Substitutions in a nanobody against a propeller domain protein

The target is a two-component regulator propeller domain-containing protein from the Terrabacteria group.

Target sequence: GLPVGHVTKFFKDSQGFLWVGSDNGLARFDGSNVVHYLTGNKDSVQTNGSFIHNILEDKKNNLWIFTNKSLCYYQRSLNKIHF

Starting nanobody, numbered sequentially like the target: QVQLVETGGGLVQAGGSLRLSCAASGSGYRILVIGWFRQAPGKEREFVATILLDDGKIYYADSVKGRFTISRDNGKNMVYLQMHSLKPEDTAIYYCAAYAPSPDNPDSPTQYWGQGTQVTVSS

Backbone model:
């Protein structure tokens, strides 16, 4: 399901995904499926919660996620956030 | 490999100003993002500000918005954090971090951190 807690950012990327940032992680929604990142649960890449400050897409369509802990890069080919 | 060096920290009275610099050097990698983080004694590291070097997009944490300004030096991998209206709660070690995916392998990105510079704001 969608992230619980306070939503801090909505962002629709150039590939059509909706990204939902919150005070406890990040979710990606494609219209049917939700993938969670950087949450406090075991289904995410990082088990410690992260406050998502912003999500930005650069001119080359790379996604940058800014958290309380790190600058993060989203690797589209592996569906993985690097931090 | 990228190396980051922060300068400009020091002791300042509340209400004062400081300018931090982050110099990025190294071979083979284009720096795409530079940001500032800070860590006060006994606290977790927290985000301060960032700039995307590709298009100049900037983002600030709410706690510093309106008081701090991030900027870059054209033609160099130099990023500045101008701090105004400093408060005792801004006391921390300030770190710059940079992100540099290689041109040959953008899917294997590397994040680099400086050693930090101490900012102390006295009341």
């Amino acid at each position: 399901g969608l992230p619980v807690g306070h939503v801090t950012k909505f962002f629709k990327d150039s590939q059509g995904f909706l990204w939902v940032g919150s005070d406890n992680g990040l979710a990606r929604f494609d219209g049917s499926n939700v993938v969670h990142y950087l949450t406090g649960n075991k289904d995410s890449v990082q088990t410690n919660g992260s406050f998502i400050h912003n999500i930005l897409e650069d001119k080359k369509n790379n996604l940058w996620i800014f958290t309380n802990k790190s600058l993060c890069y989203y690797q589209r080919s592996l569906n993985k956030i690097h931090f | 490999q990228v190396q980051l060096v922060e300068t400009g920290g020091g002791l300042v009275q509340a209400g004062g100003s400081l300018r931090l610099s982050c110099a990025a050097s190294g071979s083979g990698y284009r720096i795409l993002v530079i940001g500032w983080f800070r860590q006060a004694p006994g606290k977790e590291r927290e985000f301060v500000a960032t700039i995307l070097l590709d298009d100049g997009k900037i983002y600030y944490a709410d706690s510093v918005k309106g008081r701090f300004t991030i900027s870059r030096d054209n033609g160099k991998n130099m990023v500045y954090l101008q701090m105004h209206s400093l408060k005792p709660e801004d006391t921390a070690i300030y770190y710059c971090a940079a992100y540099a995916p290689s041109p040959d392998n953008p899917d294997s990105p590397t994040q680099y951190w400086g050693q930090g510079t101490q900012v102390t704001v006295s009341s």

Every structure and change in binding described here is predicted, not measured.

Trial 1. Do K57R, D107N and P109Y bring about stronger predicted binding than that of the starting design, our first incumbent?

Result: No, predicted binding weakens, and the incumbent stays. In it, binder K57 hydrogen-bonds to the backbone of target E57, while binder D107 grazes target Q75 and H82, and binder P109 rests on that histidine. The variant cannot be placed reliably on the target, so its contacts cannot explain the loss.

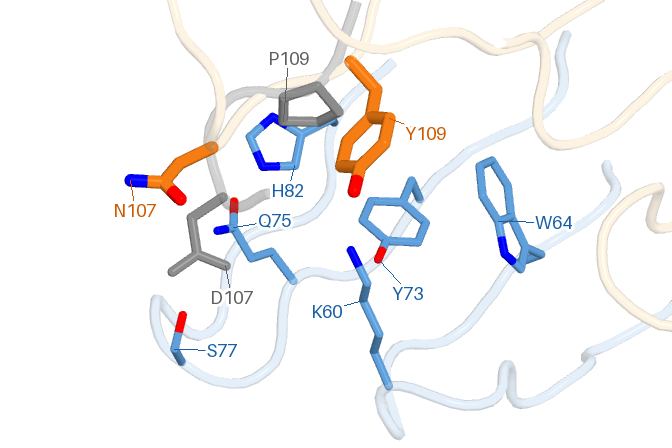
P109Y and D107N near target Y73, Q75 and H82, with old side chains gray, new ones orange and target residues blue. Dashes in these pictures mark polar contacts in a single prediction; only those that persist from model to model count as bonds in the text.

Trial 2. Could I34V, D54E and Y99K give the binder a tighter modelled hold?

Result: Yes, a tighter hold is predicted, and all three are kept. In CDR2, D54 sat near the like charge of target D58, whereas the longer E54 forms a salt bridge with target K60. In CDR3, K99 retains contact with target W64, leaves target Y73 and hydrogen-bonds to the backbone of target L71. Binder position 34 remains peripheral. Either new polar interaction could help, but neither is tested alone.

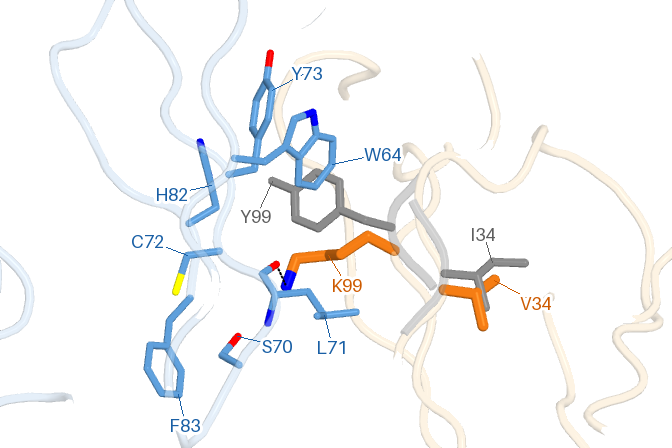
Y99K and I34V beside target W64, L71 and Y73.

Trial 3. Is the variant with V33L, G35E and S108Y expected to bind worse?

Result: Yes, far worse, and no reliable complex is predicted. In the incumbent, which stays, CDR1 residue V33 nestles against target W64, F66 and L71, binder G35 skims that leucine, and binder S108 hydrogen-bonds to target H82. All three substitutions add bulk, which may crowd the interface.

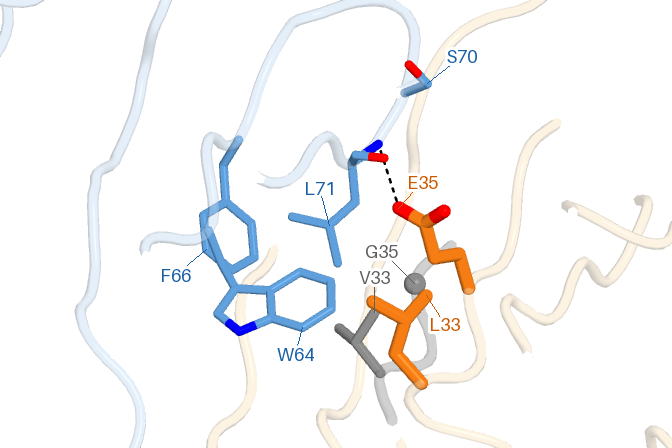
V33L and G35E with target W64, F66 and L71.

Trial 4. Can G35E, L52S and D55S be regarded as beneficial for predicted engagement of the target?

Result: No, they are modelled as highly detrimental and are dropped. Binder L52, in CDR2, covers target L56, W64 and F66, while binder D55 makes only glancing contact. No dependable structure emerges, but serine would plausibly leave that hydrophobic patch uncovered, and glutamate at 35 would put a charge near target L71.

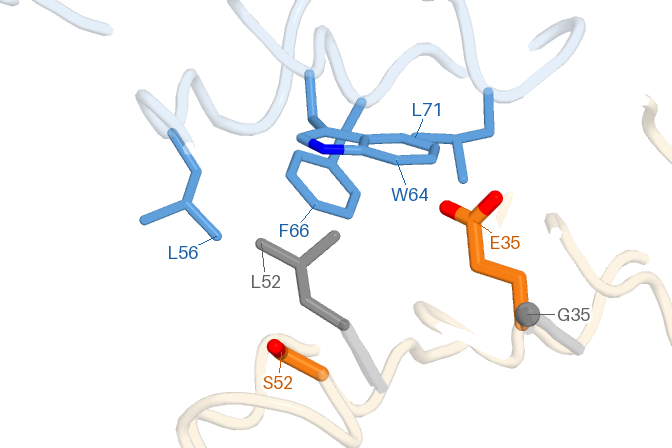
L52S and G35E with target L56, W64, F66 and L71.

Trial 5. Does Y59L bring about stronger computed binding than the incumbent's?

Result: No; predicted binding roughly matches it, and Y59 stays. This CDR2 tyrosine lies against target H53 and N54 and hydrogen-bonds to the histidine's backbone. Leucine loses that bond but meets target N54, L56 and F66, so added hydrophobic contact may compensate.

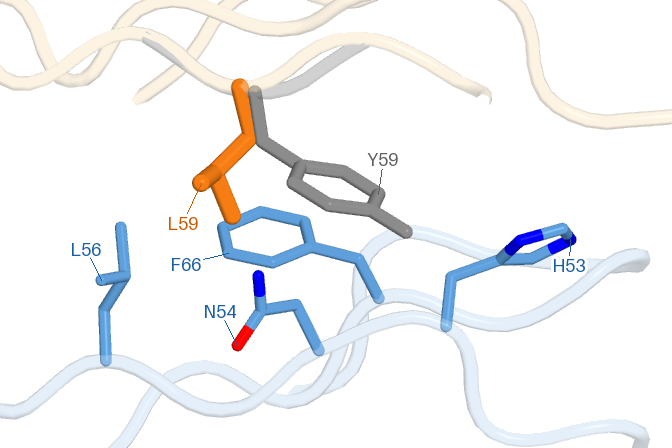
Y59L among target H53, N54, L56 and F66.

Trial 6. Could G35N, L52I and D55A tighten the binder's predicted hold?

Result: No, the modelled hold is far looser, with no trustworthy placement, and the incumbent stands. Isoleucine keeps position 52 hydrophobic, but branches closer to the backbone and may fit target L56, W64 and F66 less well. Binder G35 also gains a side chain again, making it a shared suspect with trials 3 and 4.

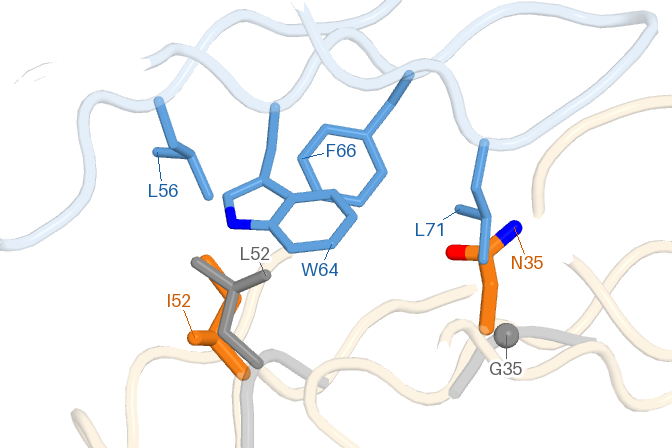
L52I and G35N facing target L56, W64, F66 and L71.

Trial 7. Is the P109Y variant predicted to bind the target worse?

Result: No, better, and it becomes the incumbent. The CDR3 proline was touching target Y73, whereas tyrosine spans both target Y73 and H82. Nearby, binder D107 gains a hydrogen bond to target Q75 as binder S108 loses its bond to target H82. The broader aromatic surface probably helps. This substitution was part of the losing set in trial 1, so a group's outcome need not apply to each member.

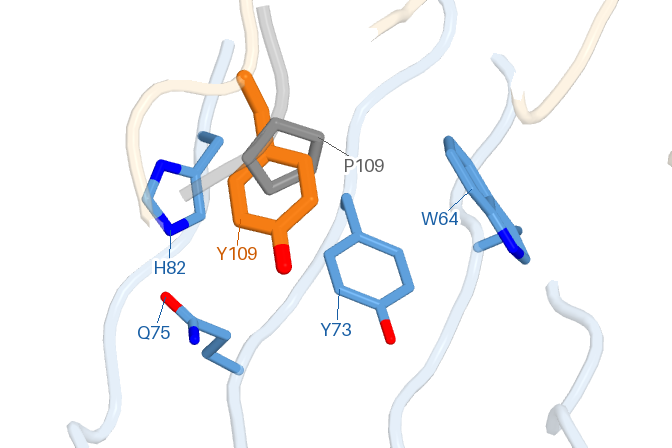
P109Y beside target Y73, Q75 and H82.

Trial 8. Can K99F be regarded as beneficial for modelled engagement?

Result: No, it is predicted to be detrimental, so K99 remains. The lysine now hydrogen-bonds to target S70 and the backbones of target L71 and F83. Phenylalanine touches target W64, L71, C72, H82 and F83 but cannot donate those bonds, and binder D107 and Q111 lose bonds to target Q75 and S70, respectively. Wider packing apparently does not repay the polar losses.

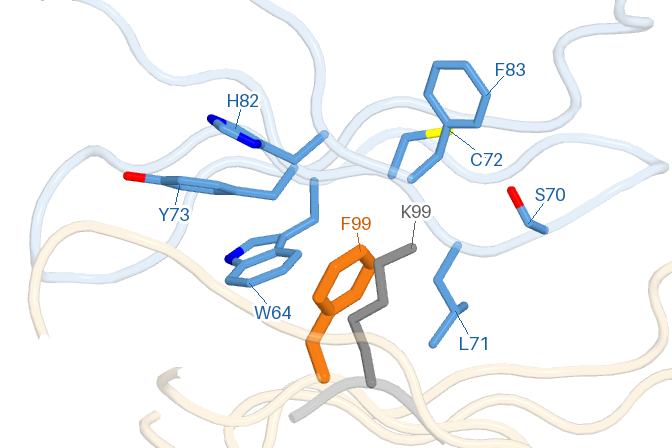
K99F surrounded by target W64, S70, L71, H82 and F83.

Trial 9. Does G35I bring about stronger predicted binding?

Result: No, computed binding weakens greatly, no credible complex emerges, and glycine is retained. Although G35 only brushes target L71, replacing it is enough to cause a large loss. It probably leaves space that the interface or the nanobody's own fold needs, which could also account for the earlier losses involving this position.

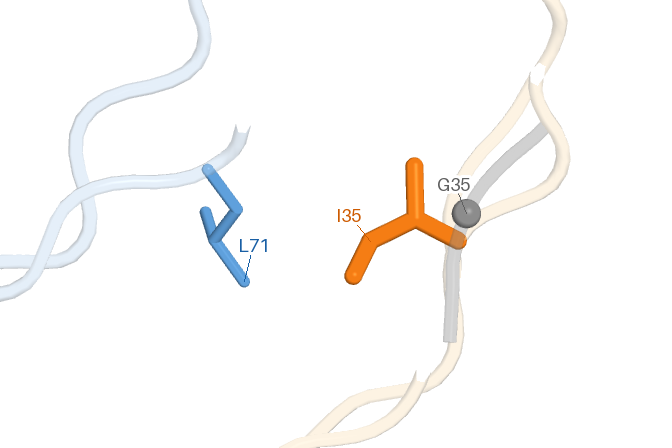
G35I next to target L71.

Trial 10. Could Y59S, A97M and Q111M give the binder a tighter computed hold?

Result: No, a far looser hold is predicted, and none is kept. Binder S59 trades the backbone bond with target H53 for a bond to target N54. In CDR3, M97 presses on target L71, which alanine scarcely reached, and M111 loses glutamine's hydrogen bonds to target S70 and L71. Framework F37 also parts from target N68 and L71, suggesting that this region is pushed out of place.

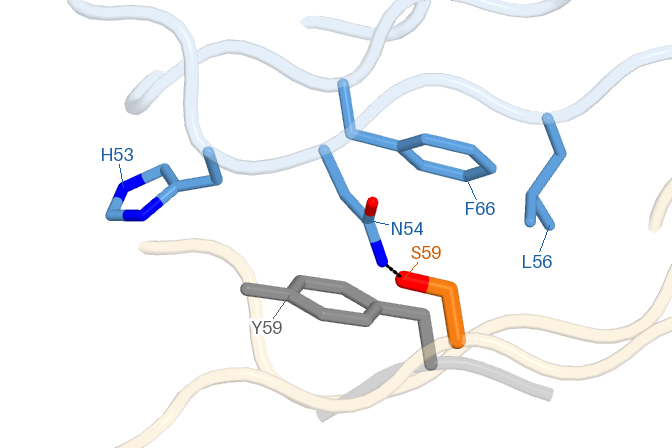
Y59S with target H53, N54, L56 and F66.

Trial 11. Is the variant with K57R, P103L and D107N expected to bind worse?

Result: No, better, and all three join the incumbent. Binder R57 preserves lysine's bond to the backbone of target E57, and binder position 103 has no lasting target contact before or after. Binder N107 gives up the bond to target Q75, and binder K99 loses its bond to target S70. These contacts do not explain the predicted gain.

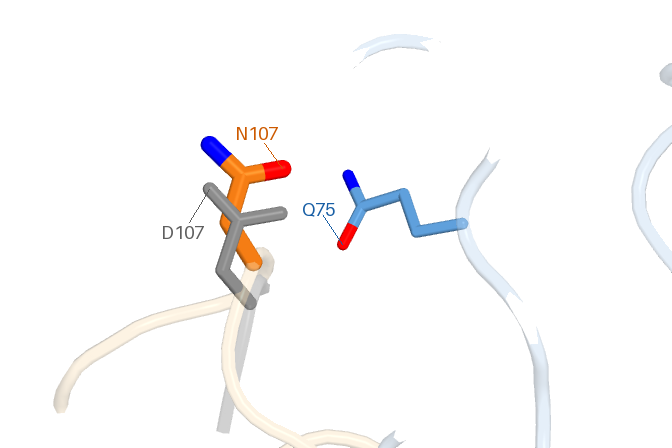
D107N beside target Q75.

Trial 12. Can Q111L be counted as beneficial for predicted engagement?

Result: No, it is modelled as inconsequential, and Q111 stays. Leucine forfeits the hydrogen bonds to target S70 and L71 but still lies against both. Since methionine lost most of that contact in trial 10, close fit may matter more here than the bonds.

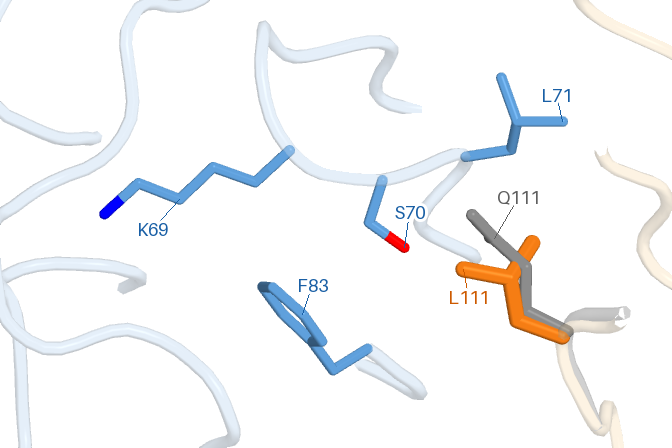
Q111L near target K69, S70, L71 and F83.

Trial 13. Does Y59N bring about stronger modelled binding than the incumbent's?

Result: No; predicted binding is about level, so tyrosine remains. Asparagine replaces the backbone bond to target H53 with a bond to target N54, and touches target F66. This position seems to accept several ways of meeting the same surface.

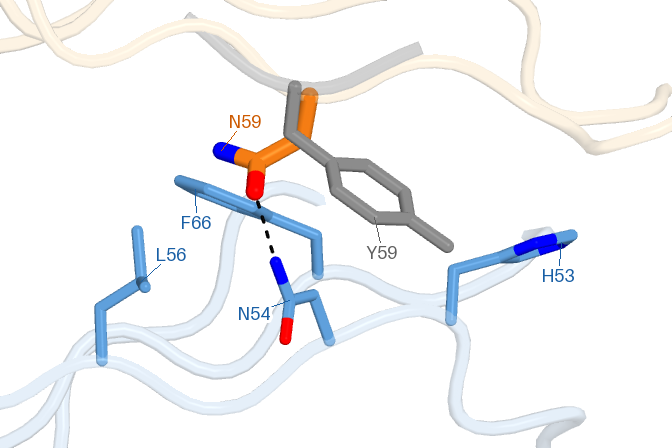
Y59N among target H53, N54, L56 and F66.

Trial 14. Could L32W, V33W and L52F give the binder a tighter predicted hold?

Result: No, the computed hold is far looser, and the set is discarded. All three original residues touch target W64, and binder V33 and L52 also meet target F66. The variant finds no convincing position on the target. Large rings may overfill an already snug hydrophobic site, though no single substitution can be blamed.

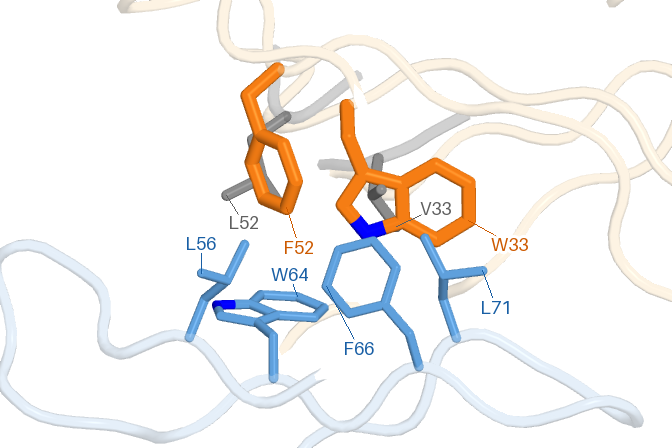
L52F and V33W facing target L56, W64, F66 and L71.

Trial 15. Is the R57M variant predicted to bind the target worse?

Result: Yes, far worse, so arginine stays. Methionine settles against target L56, and the hydrogen bond to the backbone of target E57 disappears. Lysine and arginine both make that bond, and their positive charge may also suit the acidic target residues E57 and D58.

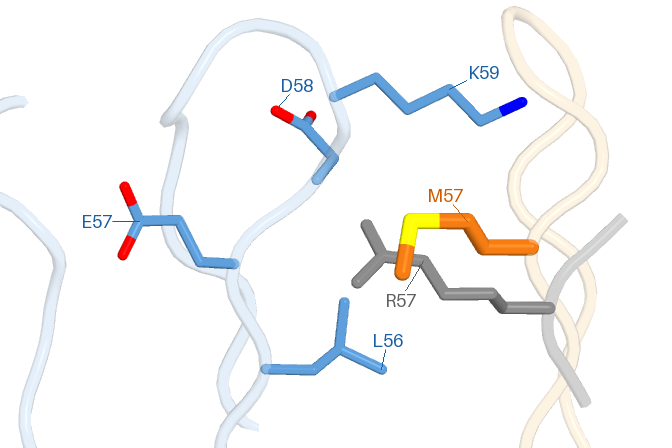
R57M alongside target L56, E57, D58 and K59.

Trial 16. Can G35D, Y59F and S108T be regarded as beneficial for computed engagement?

Result: No, they are predicted to be highly detrimental and are not carried forward. Binder Y59, beside target H53 and N54, loses its hydroxyl, while binder S108 was only grazing target H82. The new arrangement is too uncertain to read, but trial 9 makes the loss of G35 the likeliest cause.

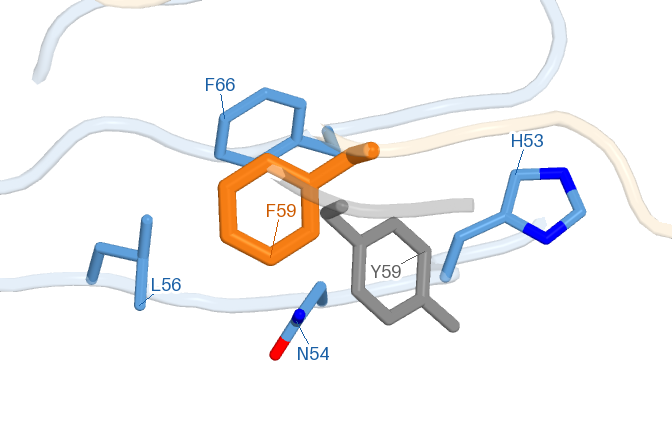
Y59F with target H53, N54, L56 and F66.

Trial 17. Does A97L bring about stronger predicted binding?

Result: No, modelled binding weakens, and alanine is kept. Where alanine just reached target L71, leucine leans on target S70 and L71, and binder Q111 loses its packing against the latter. Despite contacts gained by binder F47 and Y59, the extra bulk may disturb its neighbours, as methionine may have done in trial 10.

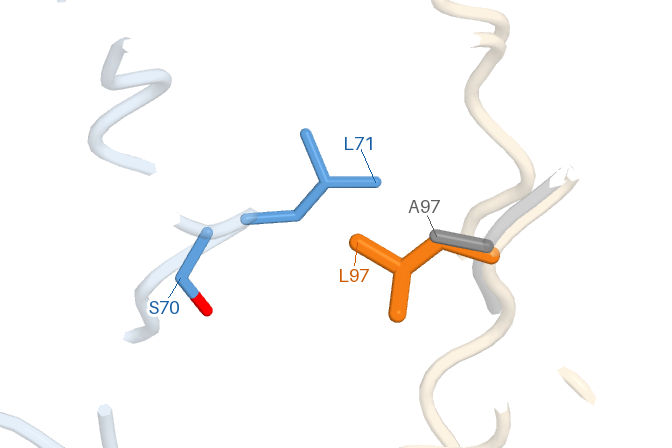
A97L next to target S70 and L71.

The overall best is the incumbent from trial 11, carrying I34V, D54E, K57R, Y99K, P103L, D107N and P109Y. It is predicted to bind far better than the start, and its interface is modelled with confidence.

Final sequence: QVQLVETGGGLVQAGGSLRLSCAASGSGYRILVVGWFRQAPGKEREFVATILLEDGRIYYADSVKGRFTISRDNGKNMVYLQMHSLKPEDTAIYYCAAKAPSLDNPNSYTQYWGQGTQVTVSS

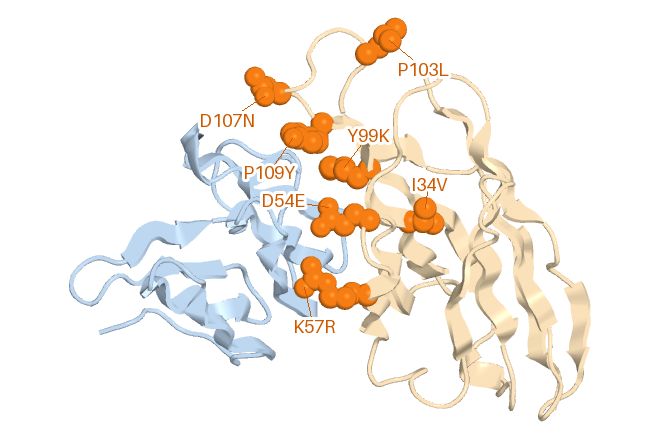
The final complex, with the target pale blue, the binder pale orange and side chains that differ from the start as orange spheres.

For this target, the predictions favor covering its hydrophobic strand residues L56, W64, F66 and L71 with moderately sized side chains at binder L32, V33, T50 and L52, supported by framework F37 and F47. Around that core, they favor a basic residue at 57 bonding to the backbone of target E57, lysine at 99 reaching the backbones of target L71 and F83, and tyrosine at 109 against target Y73 and H82. Binder position 59 accepts tyrosine, leucine or asparagine, and 111 accepts glutamine or leucine.

The predictions argue against replacing binder G35, enlarging A97, or exchanging the charged donors at 57 and 99 for hydrophobic side chains. Reshaping the core at binder positions 32, 33 and 52 also looks risky, although that evidence comes only from combined substitutions.